# Side-chain replacements in a minibinder against a Eubacteriales EVE domain-containing protein

The target was an EVE domain-containing protein from Eubacteriales.

Target sequence: MRKFLTPFNINKYDAISAYNSLDEIDWTIRTKMKVGDEVYFYCSNPIQKVLMKGVVTKAEVTFDEMIDDSKFYKNEKDVKVDNGRNYIRIKILNIYSKDKSDLLTFEYLKDNGLKGYIQSAQMLDKNKELYDYINKVDNM

Starting binder sequence: SLMTVEEFKEKLEELAVKIQNGEIDEEDLDEYLRKNPENVLKFLEEYDGDFDPSKPMDEQIDTVFDIMQELFQ

In silico complex, binder last:
């Protein structure tokens, strides 16, 4: 089973509200994933921490199959459109408590193996230190 | 406009910081890269050990994102 860290921008898409309302969301993620892969969602500024964990339930979702989450976008221009792209369906597994999410800040991730910035999805399996740290916090 | 490889690297780090601070997101970066294909190819010629200019731009852009994860530490 693989694990991924991926960002979302709450100023464009309110994924927190979306996962409180929907069990599954279809994501525009450029990295290929498989059913059963786990995904850690990092919220960029102003929050700057991992808030949620999900699992891939469908790897190639077409626009016509997509779950309607349009109301969680701040601006209509950012809503998904049919451009021939497939999406990744991810079911929410956990919305972290403050105790856990406060250990998954950008600064804590940097201190525990994160390299560079979180600008797109990255495979944690390639970064054992960060992989082990996130697993430790997740299992607390 | 056509930047040197080093100027483009600095621009990429600037954009990564903007994503980190919530000013833009990865789709904004994707759009920037698609609008600057010559810079993308020039950058990948320097930084991609498997560089193949005949690859589709979608794959070239995916490679830029991958390199950015390792390049800015």
């Amino acid at each position: 089973m693989r694990k991924f860290l991926t960002p979302f921008n709450i100023n464009k898409y309110d994924a927190i509200s979306a996962y409180n309302s929907l069990d599954e969301i279809d994501w525009t993620i450029r990295t290929k994933m498989k059913v059963g892969d786990e995904v850690y969602f990092y919220c960029s500024n102003p929050i700057q921490k991992v808030l949620m964990k999900g699992v891939v339930t469908k790897a190639e979702v077409t626009f016509d199959e997509m779950i309607d989450d349009s109301k969680f976008y701040k601006n209509e221009k950012d809503v998904k459109v049919d451009n021939g792209r497939n999406y990744i369906r991810i079911k929410i597994l956990n919305i972290y408590s403050k105790d856990k999410s406060d250990l998954l800040t950008f600064e804590y991730l940097k201190d525990n193996g994160l390299k560079g910035y979180i600008q797109s999805a990255q495979m944690l399996d390639k970064n054992k230190e960060l992989y082990d740290y996130i697993n430790k916090v997740d299992n607390m | 406009s056509l930047m040197t490889v080093e100027e483009f690297k600095e621009k990429l780090e600037e954009l990564a910081v903007k994503i980190q601070n919530g000013e833009i997101d990865e789709e904004d970066l994707d759009e920037y890269l698609r609008k600057n294909p010559e810079n993308v190819l020039k950058f990948l010629e320097e930084y991609d050990g498997d560089f193949d200019p005949s690859k589709p731009m979608d794959e070239q852009i995916d490679t830029v994102f991958d390199i950015m994860q390792e390049l800015f530490q």

All structures and effects on binding were computed, and none has been tested experimentally.

## E26->D + M68->T + Q69->D

Within the binder, these replacements left predicted affinity about the same. T68 formed a hydrogen bond to target Q119, where methionine had packed. D69 bonded to target Q119 and S120 but gave up the glutamine's contacts with Y117 and Q122, and D26 only grazed target S120. Gains and losses may have cancelled, and the starting design remained the current lead.

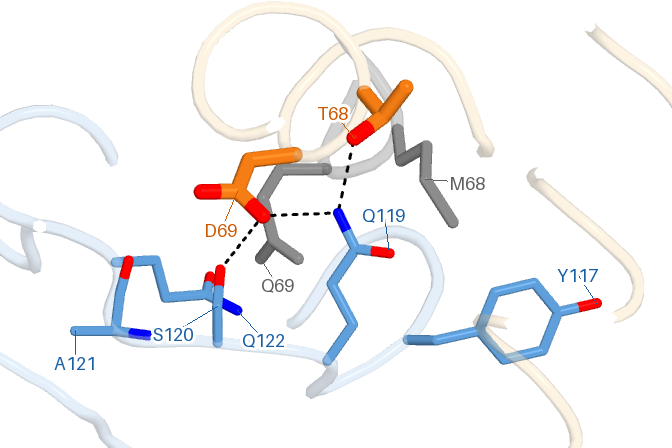
Q69->D and M68->T near target Y117, Q119, S120 and Q122, with old side chains gray, new ones orange and target residues blue. These views use one predicted model apiece and draw its polar contacts as dashes; some don't hold up in repeat predictions, and the text doesn't count them.

## G22->L + I24->S

Predicted affinity for this variant was far lower than for the current lead, and the step was discarded. Both loop residues had hydrogen-bonded to target N9 through the backbone; the variant could not be placed reliably. Glycine permits turns that leucine resists, so the loop may have changed shape, although losing the hydrophobic I24 could also have mattered.

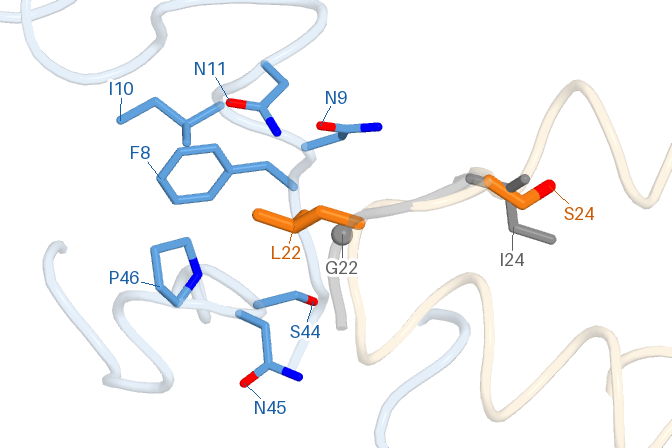
G22->L and I24->S beside target N9, S44 and N45.

## D30->E + Q73->E

The binder bearing this pair outperformed the current lead in predicted binding and took its place. In helix 2, the longer E30 kept the salt bridge to target R30 and added packing against it. At the C-terminus, Q73 had rested on target K115, whereas E73 made backbone hydrogen bonds with target K110 and G116. Extra negative charge plausibly suited this lysine-bearing edge, but the step did not separate the two replacements.

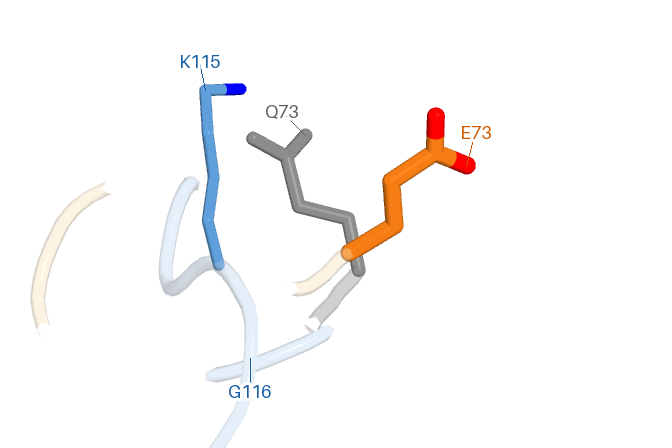
Q73->E next to target K115 and G116.

## E13->P + F72->R

Applied to the current lead, this pair strongly disfavored predicted binding and was dropped. E13 had hydrogen-bonded to target Y117, and F72 had packed on the same ring while pairing its backbone with target G116. No dependable complex emerged. Proline could have distorted helix 1, and arginine put positive charge near target lysines in place of an aromatic contact.

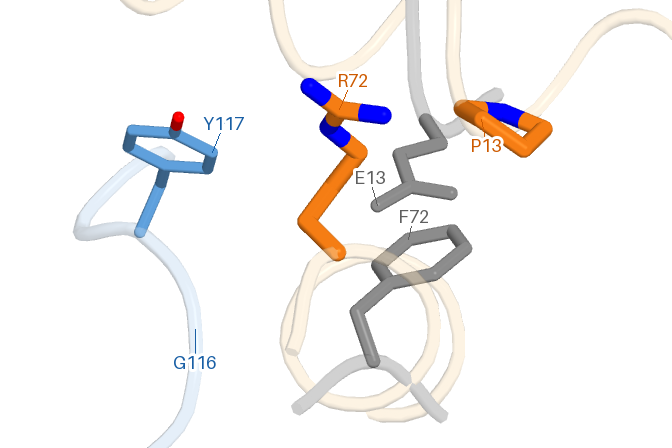
F72->R and E13->P by target G116 and Y117.

## V17->M + G22->E + D62->W

This step amounted to a large loss for predicted binding and was not kept. V17 had lain against target Y117, G22 had bonded to target N9, and D62 had formed a salt bridge with target R30. The variant's position was too uncertain to assign new contacts. A second poor result without G22 suggested that the loop needed glycine, though the lost charge and added bulk were also possible causes.

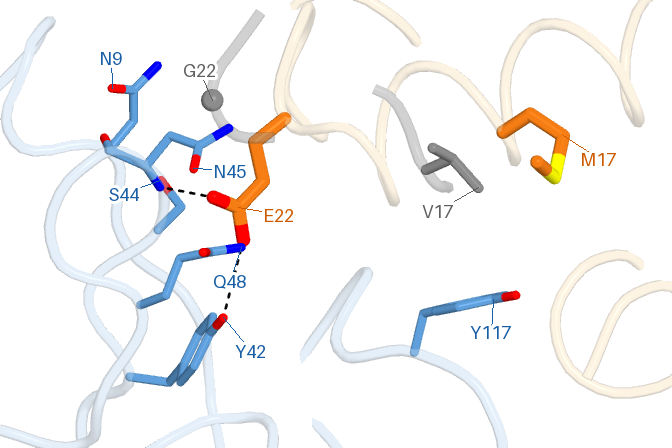
G22->E and V17->M near target N9, N45 and Y117.

## I19->P + E26->A + F65->V

These changes to the binder sharply decreased its predicted affinity and were rejected. I19 had packed against target Q119, E26 against S120, and F65 against R30 and S120. Modeling found no convincing arrangement for the variant. Proline probably disturbed helix 1, while the smaller side chains would have covered less of the target.

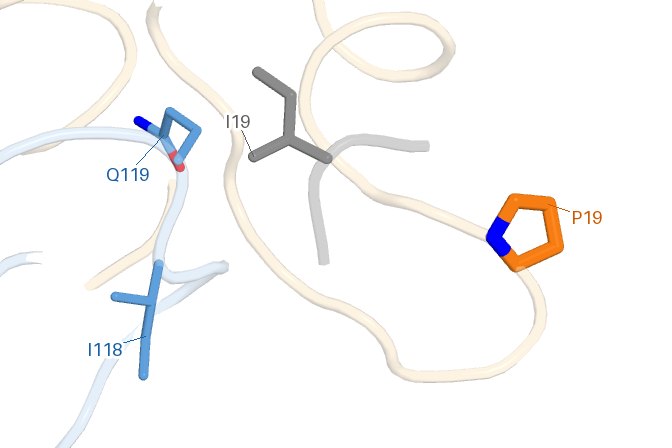
I19->P beside target I118 and Q119, with the variant laid onto the earlier design's pose.

## Q20->G + R34->L + I61->V

Relative to the current lead, the variant's expected affinity was much lower, and it was set aside. Q20 had packed against target Y42 and F106 and hydrogen-bonded to Y42 and the I118 backbone. R34 had sat near like-charged target R30 and R85, and I61 had only brushed R30. No reliable binding mode was found, plausibly because glycine emptied the site at position 20 and weakened helix 1.

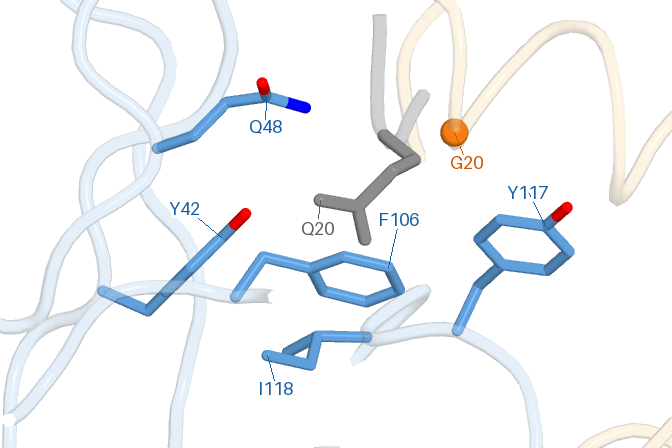
Q20->G among target Y42, Q48, F106 and I118.

## D25->N + F65->S

The binder carrying this pair fell far short of the current lead in predicted binding and was discarded. Neutral asparagine could not reproduce the salt bridge from D25 to target K12, and serine lacked the ring that F65 had laid against target R30 and S120. Either loss might explain why the complex could not be modeled with confidence.

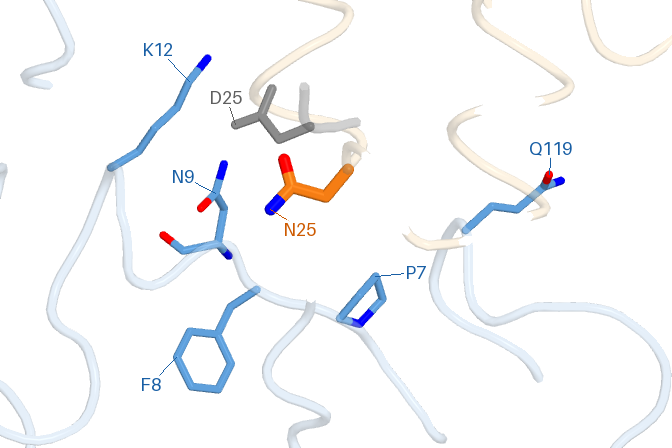
D25->N near target N9 and K12.

## E26->V + E73->Q

Introduced into the current lead, these replacements disfavored predicted binding and were not retained. V26 packed on target S120 as glutamate had. Q73 returned to target K115 and lost the backbone bonds to K110 and G116. Each replacement removed negative charge, but the altered contacts pointed toward the C-terminus.

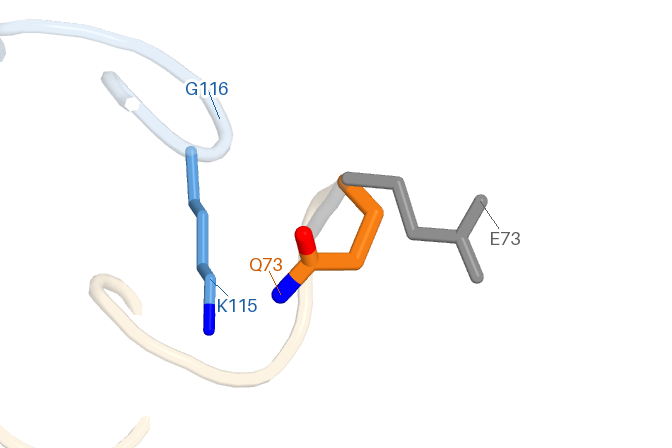
E73->Q beside target K115 and G116.

## N39->D + E73->Q

This pair also counted as a loss for predicted binding, leaving the current lead in place. Position 39 had no stable target contact with either residue. Q73 again lost the bonds to target K110 and G116, and binder Q69 lost its bond to target Q122. Two declines sharing E73->Q supported a preference for glutamate there, although it was never changed alone.

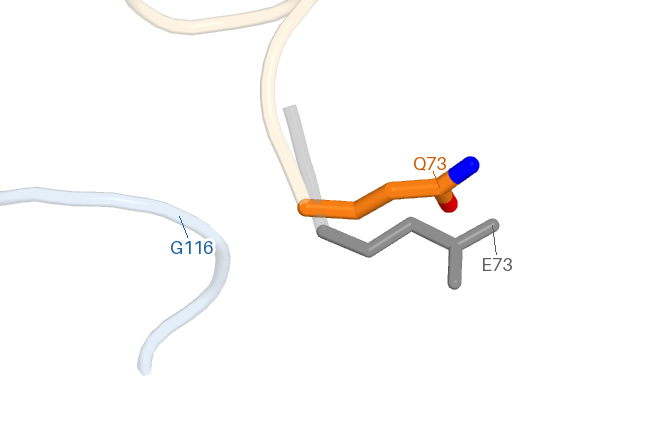
E73->Q beside target G116.

## Q20->E + P37->K + T63->E

Within the binder, this combination increased predicted affinity, and the variant became the current lead. E20 kept the packing on target Y42 and F106, the hydrogen bond to Y42 and the backbone pairing with N45. It exchanged a bond to the target I118 backbone for one to Q48, whose amide can donate to a carboxylate. Binder Q69 also gained a bond to the target A121 backbone. Positions 37 and 63 made no steady contact before or after, but could have contributed through helix stability or charge.

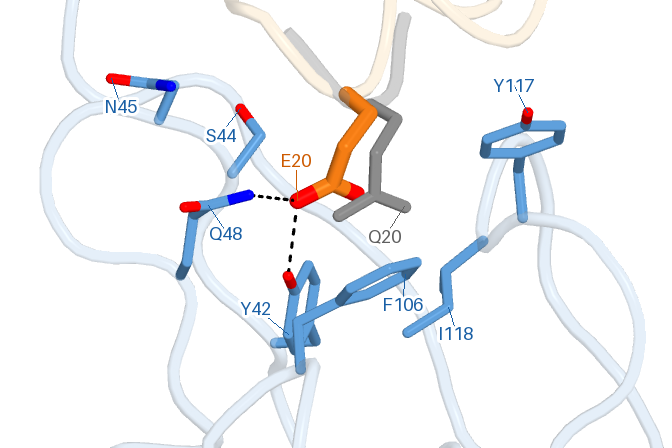
Q20->E among target Y42, N45, Q48, F106 and I118.

## E31->K + G49->P

Predicted affinity for this variant was similar to that of the current lead, which was retained. Neither position engaged the target consistently, before or after. Binder E27 lost a hydrogen bond to target T28 without evident cost. A charge reversal and a stiffer loop thus appeared tolerable at these sites.

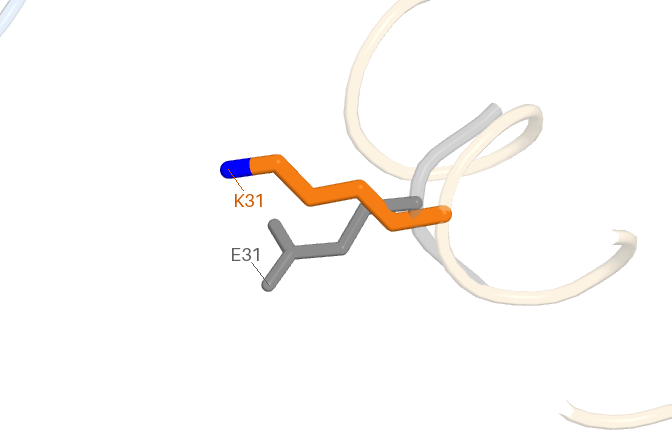
E31->K, with no target residue close enough to be drawn.

## E20->L + E27->L

The binder bearing both leucines was predicted to perform like the current lead and did not displace it. L20 lost the hydrogen bonds to target Y42 and Q48 but preserved the packing on Y42 and F106 and the backbone pairing with N45. L27 gave up its links to target K12 and T28, while binder D28 took over the K12 salt bridge. Fit against the aromatic rings may therefore have mattered more than charge at position 20.

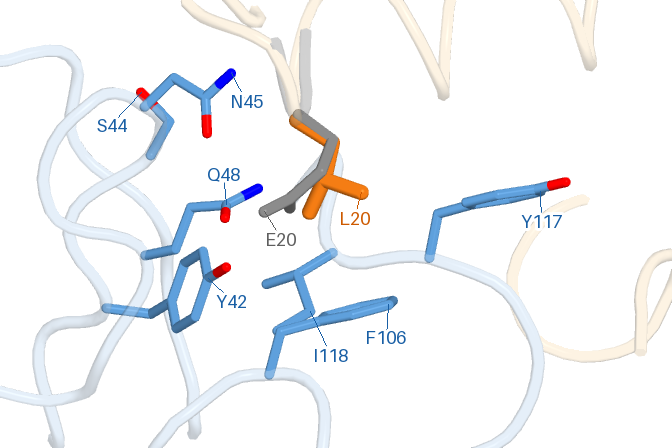
E20->L among target Y42, N45, Q48 and F106.

## E20->Q + I24->Y + F65->A

Applied together, these replacements heavily disfavored predicted binding and were dropped. Q20 still touched target F106 but lost Y42 and Q48, and Y24 preserved the backbone bond to target N9. A65 no longer packed against target R30 and only skimmed S120. Since earlier leads had accommodated Q20, the missing ring at 65 or the bulkier residue at 24 seemed a likelier source of so large a decline.

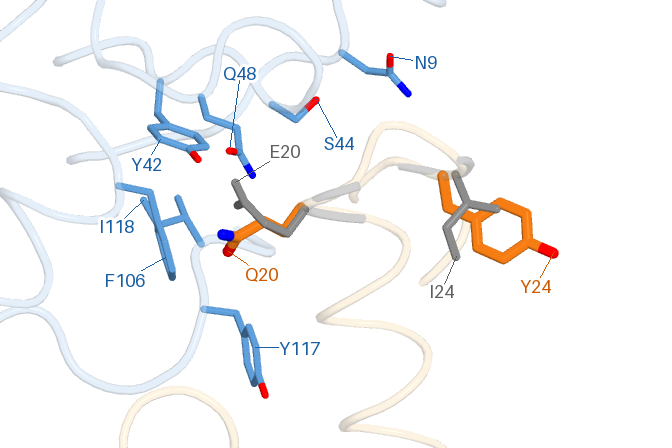
E20->Q and I24->Y near target N9, Y42, Q48 and F106.

## N21->L + E26->P + F65->M

On balance, this step was a loss for predicted binding and was not adopted. Position 21 remained in marginal contact with target N45. P26 lost the packing on target S120, and binder E27 lost its salt bridge to target K12. M65 did not reproduce the phenylalanine's contact with target R30, suggesting that a flexible hydrophobic chain was a poor substitute for a flat ring.

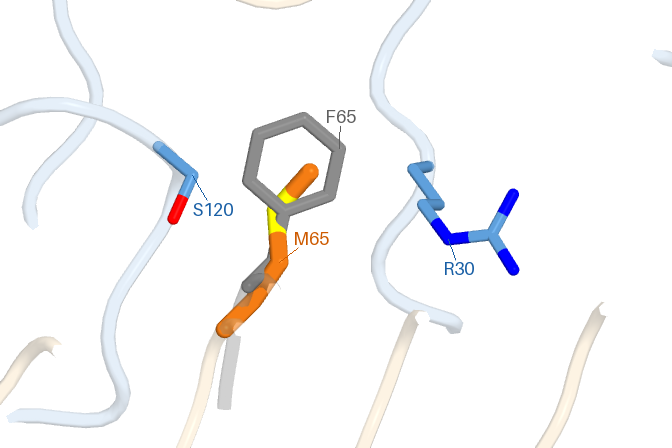
F65->M near target R30 and S120.

## E20->Y + I61->Q

These changes greatly decreased the binder's predicted affinity and were rejected. Y20 bonded to target Q48 and packed on Q48, F106 and Y117, but lost Y42. Q61 lost isoleucine's light touch on target R30, and the salt bridge from binder D58 to R30 disappeared. Tyrosine may have been too large, or a polar residue at 61 may have unsettled helix 4; the contacts alone did not explain the size of the drop.

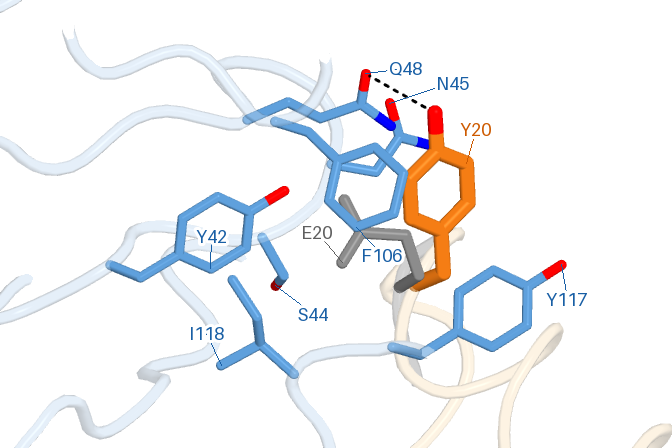
E20->Y among target Y42, Q48, F106 and Y117.

## R34->N + F72->I

The variant's computed affinity was lower than that of the current lead, which stayed in place. N34 removed a positive charge near target R30, a change that would ordinarily help. I72 still packed on target Y117 but lost the backbone pairing with G116, and binder Q69 lost its bond to target A121. The branched side chain may have shifted the C-terminus, though asparagine could also have weakened helix 2.

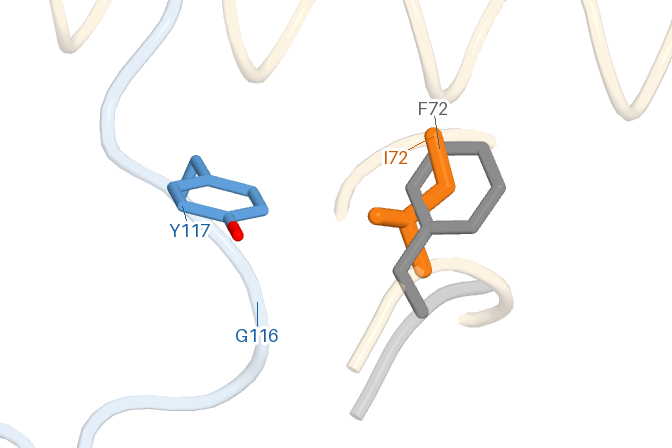
F72->I beside target G116 and Y117.

## D25->N + E26->D

The binder bearing this pair underperformed the current lead in predicted binding and was not carried forward. N25 still packed on target K12 but could not form the salt bridge, and binder E27 lost its bridge to K12 as well. D26 withdrew from target S120. Because E26->D had appeared in a neutral step earlier, lost charge pairing with K12 was the likelier explanation.

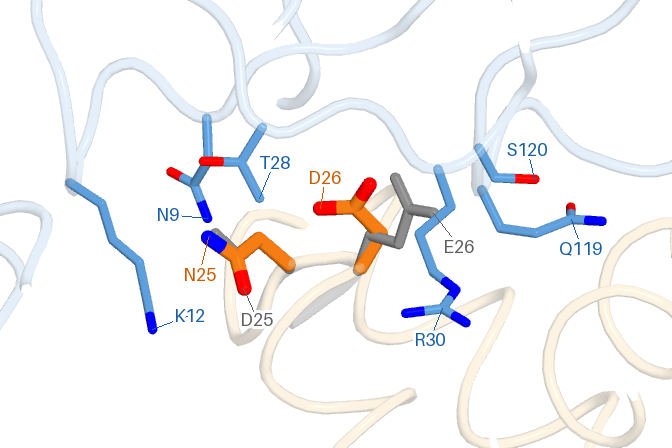
E26->D and D25->N near target K12, T28, Q119 and S120.

## Resulting design and target preferences

The best design carried Q20->E + D30->E + P37->K + T63->E + Q73->E. Its predicted binding was far better than that of the starting binder, and its interface was modeled with confidence.

Final binder sequence: SLMTVEEFKEKLEELAVKIENGEIDEEDLEEYLRKNKENVLKFLEEYDGDFDPSKPMDEQIDEVFDIMQELFE

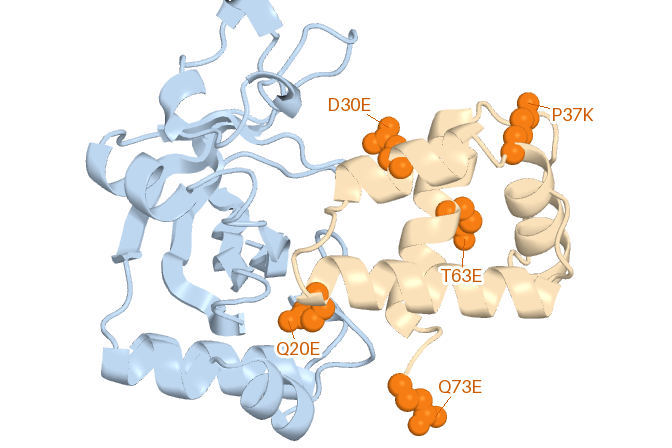
The whole final complex, with the target pale blue, the binder pale orange and side chains that differ from the start as orange spheres.

The predictions favored acidic binder residues facing the target's basic ones: D25 and E27 at K12, E30, D58 and D62 at R30, and E73 near K110. Of these, E73 and D25 had the most support, while E27 appeared replaceable when D28 stood in. Position 20 suited a medium-sized side chain against target Y42 and F106, with glutamate in the best design and leucine tolerated.

The modeled interface also rested on binder A16, V17 and F72 against target Y117, I19 and M68 against Q119, and F65 against R30 and S120. Every variant that replaced F65, F72 or the loop residue G22 fared worse, so the predictions favored keeping both rings and the glycine. They also argued against proline in helix 1, glycine or tyrosine at position 20, and neutral amides at 25 or 73. Because replacements were always made in groups, these preferences remained inferences.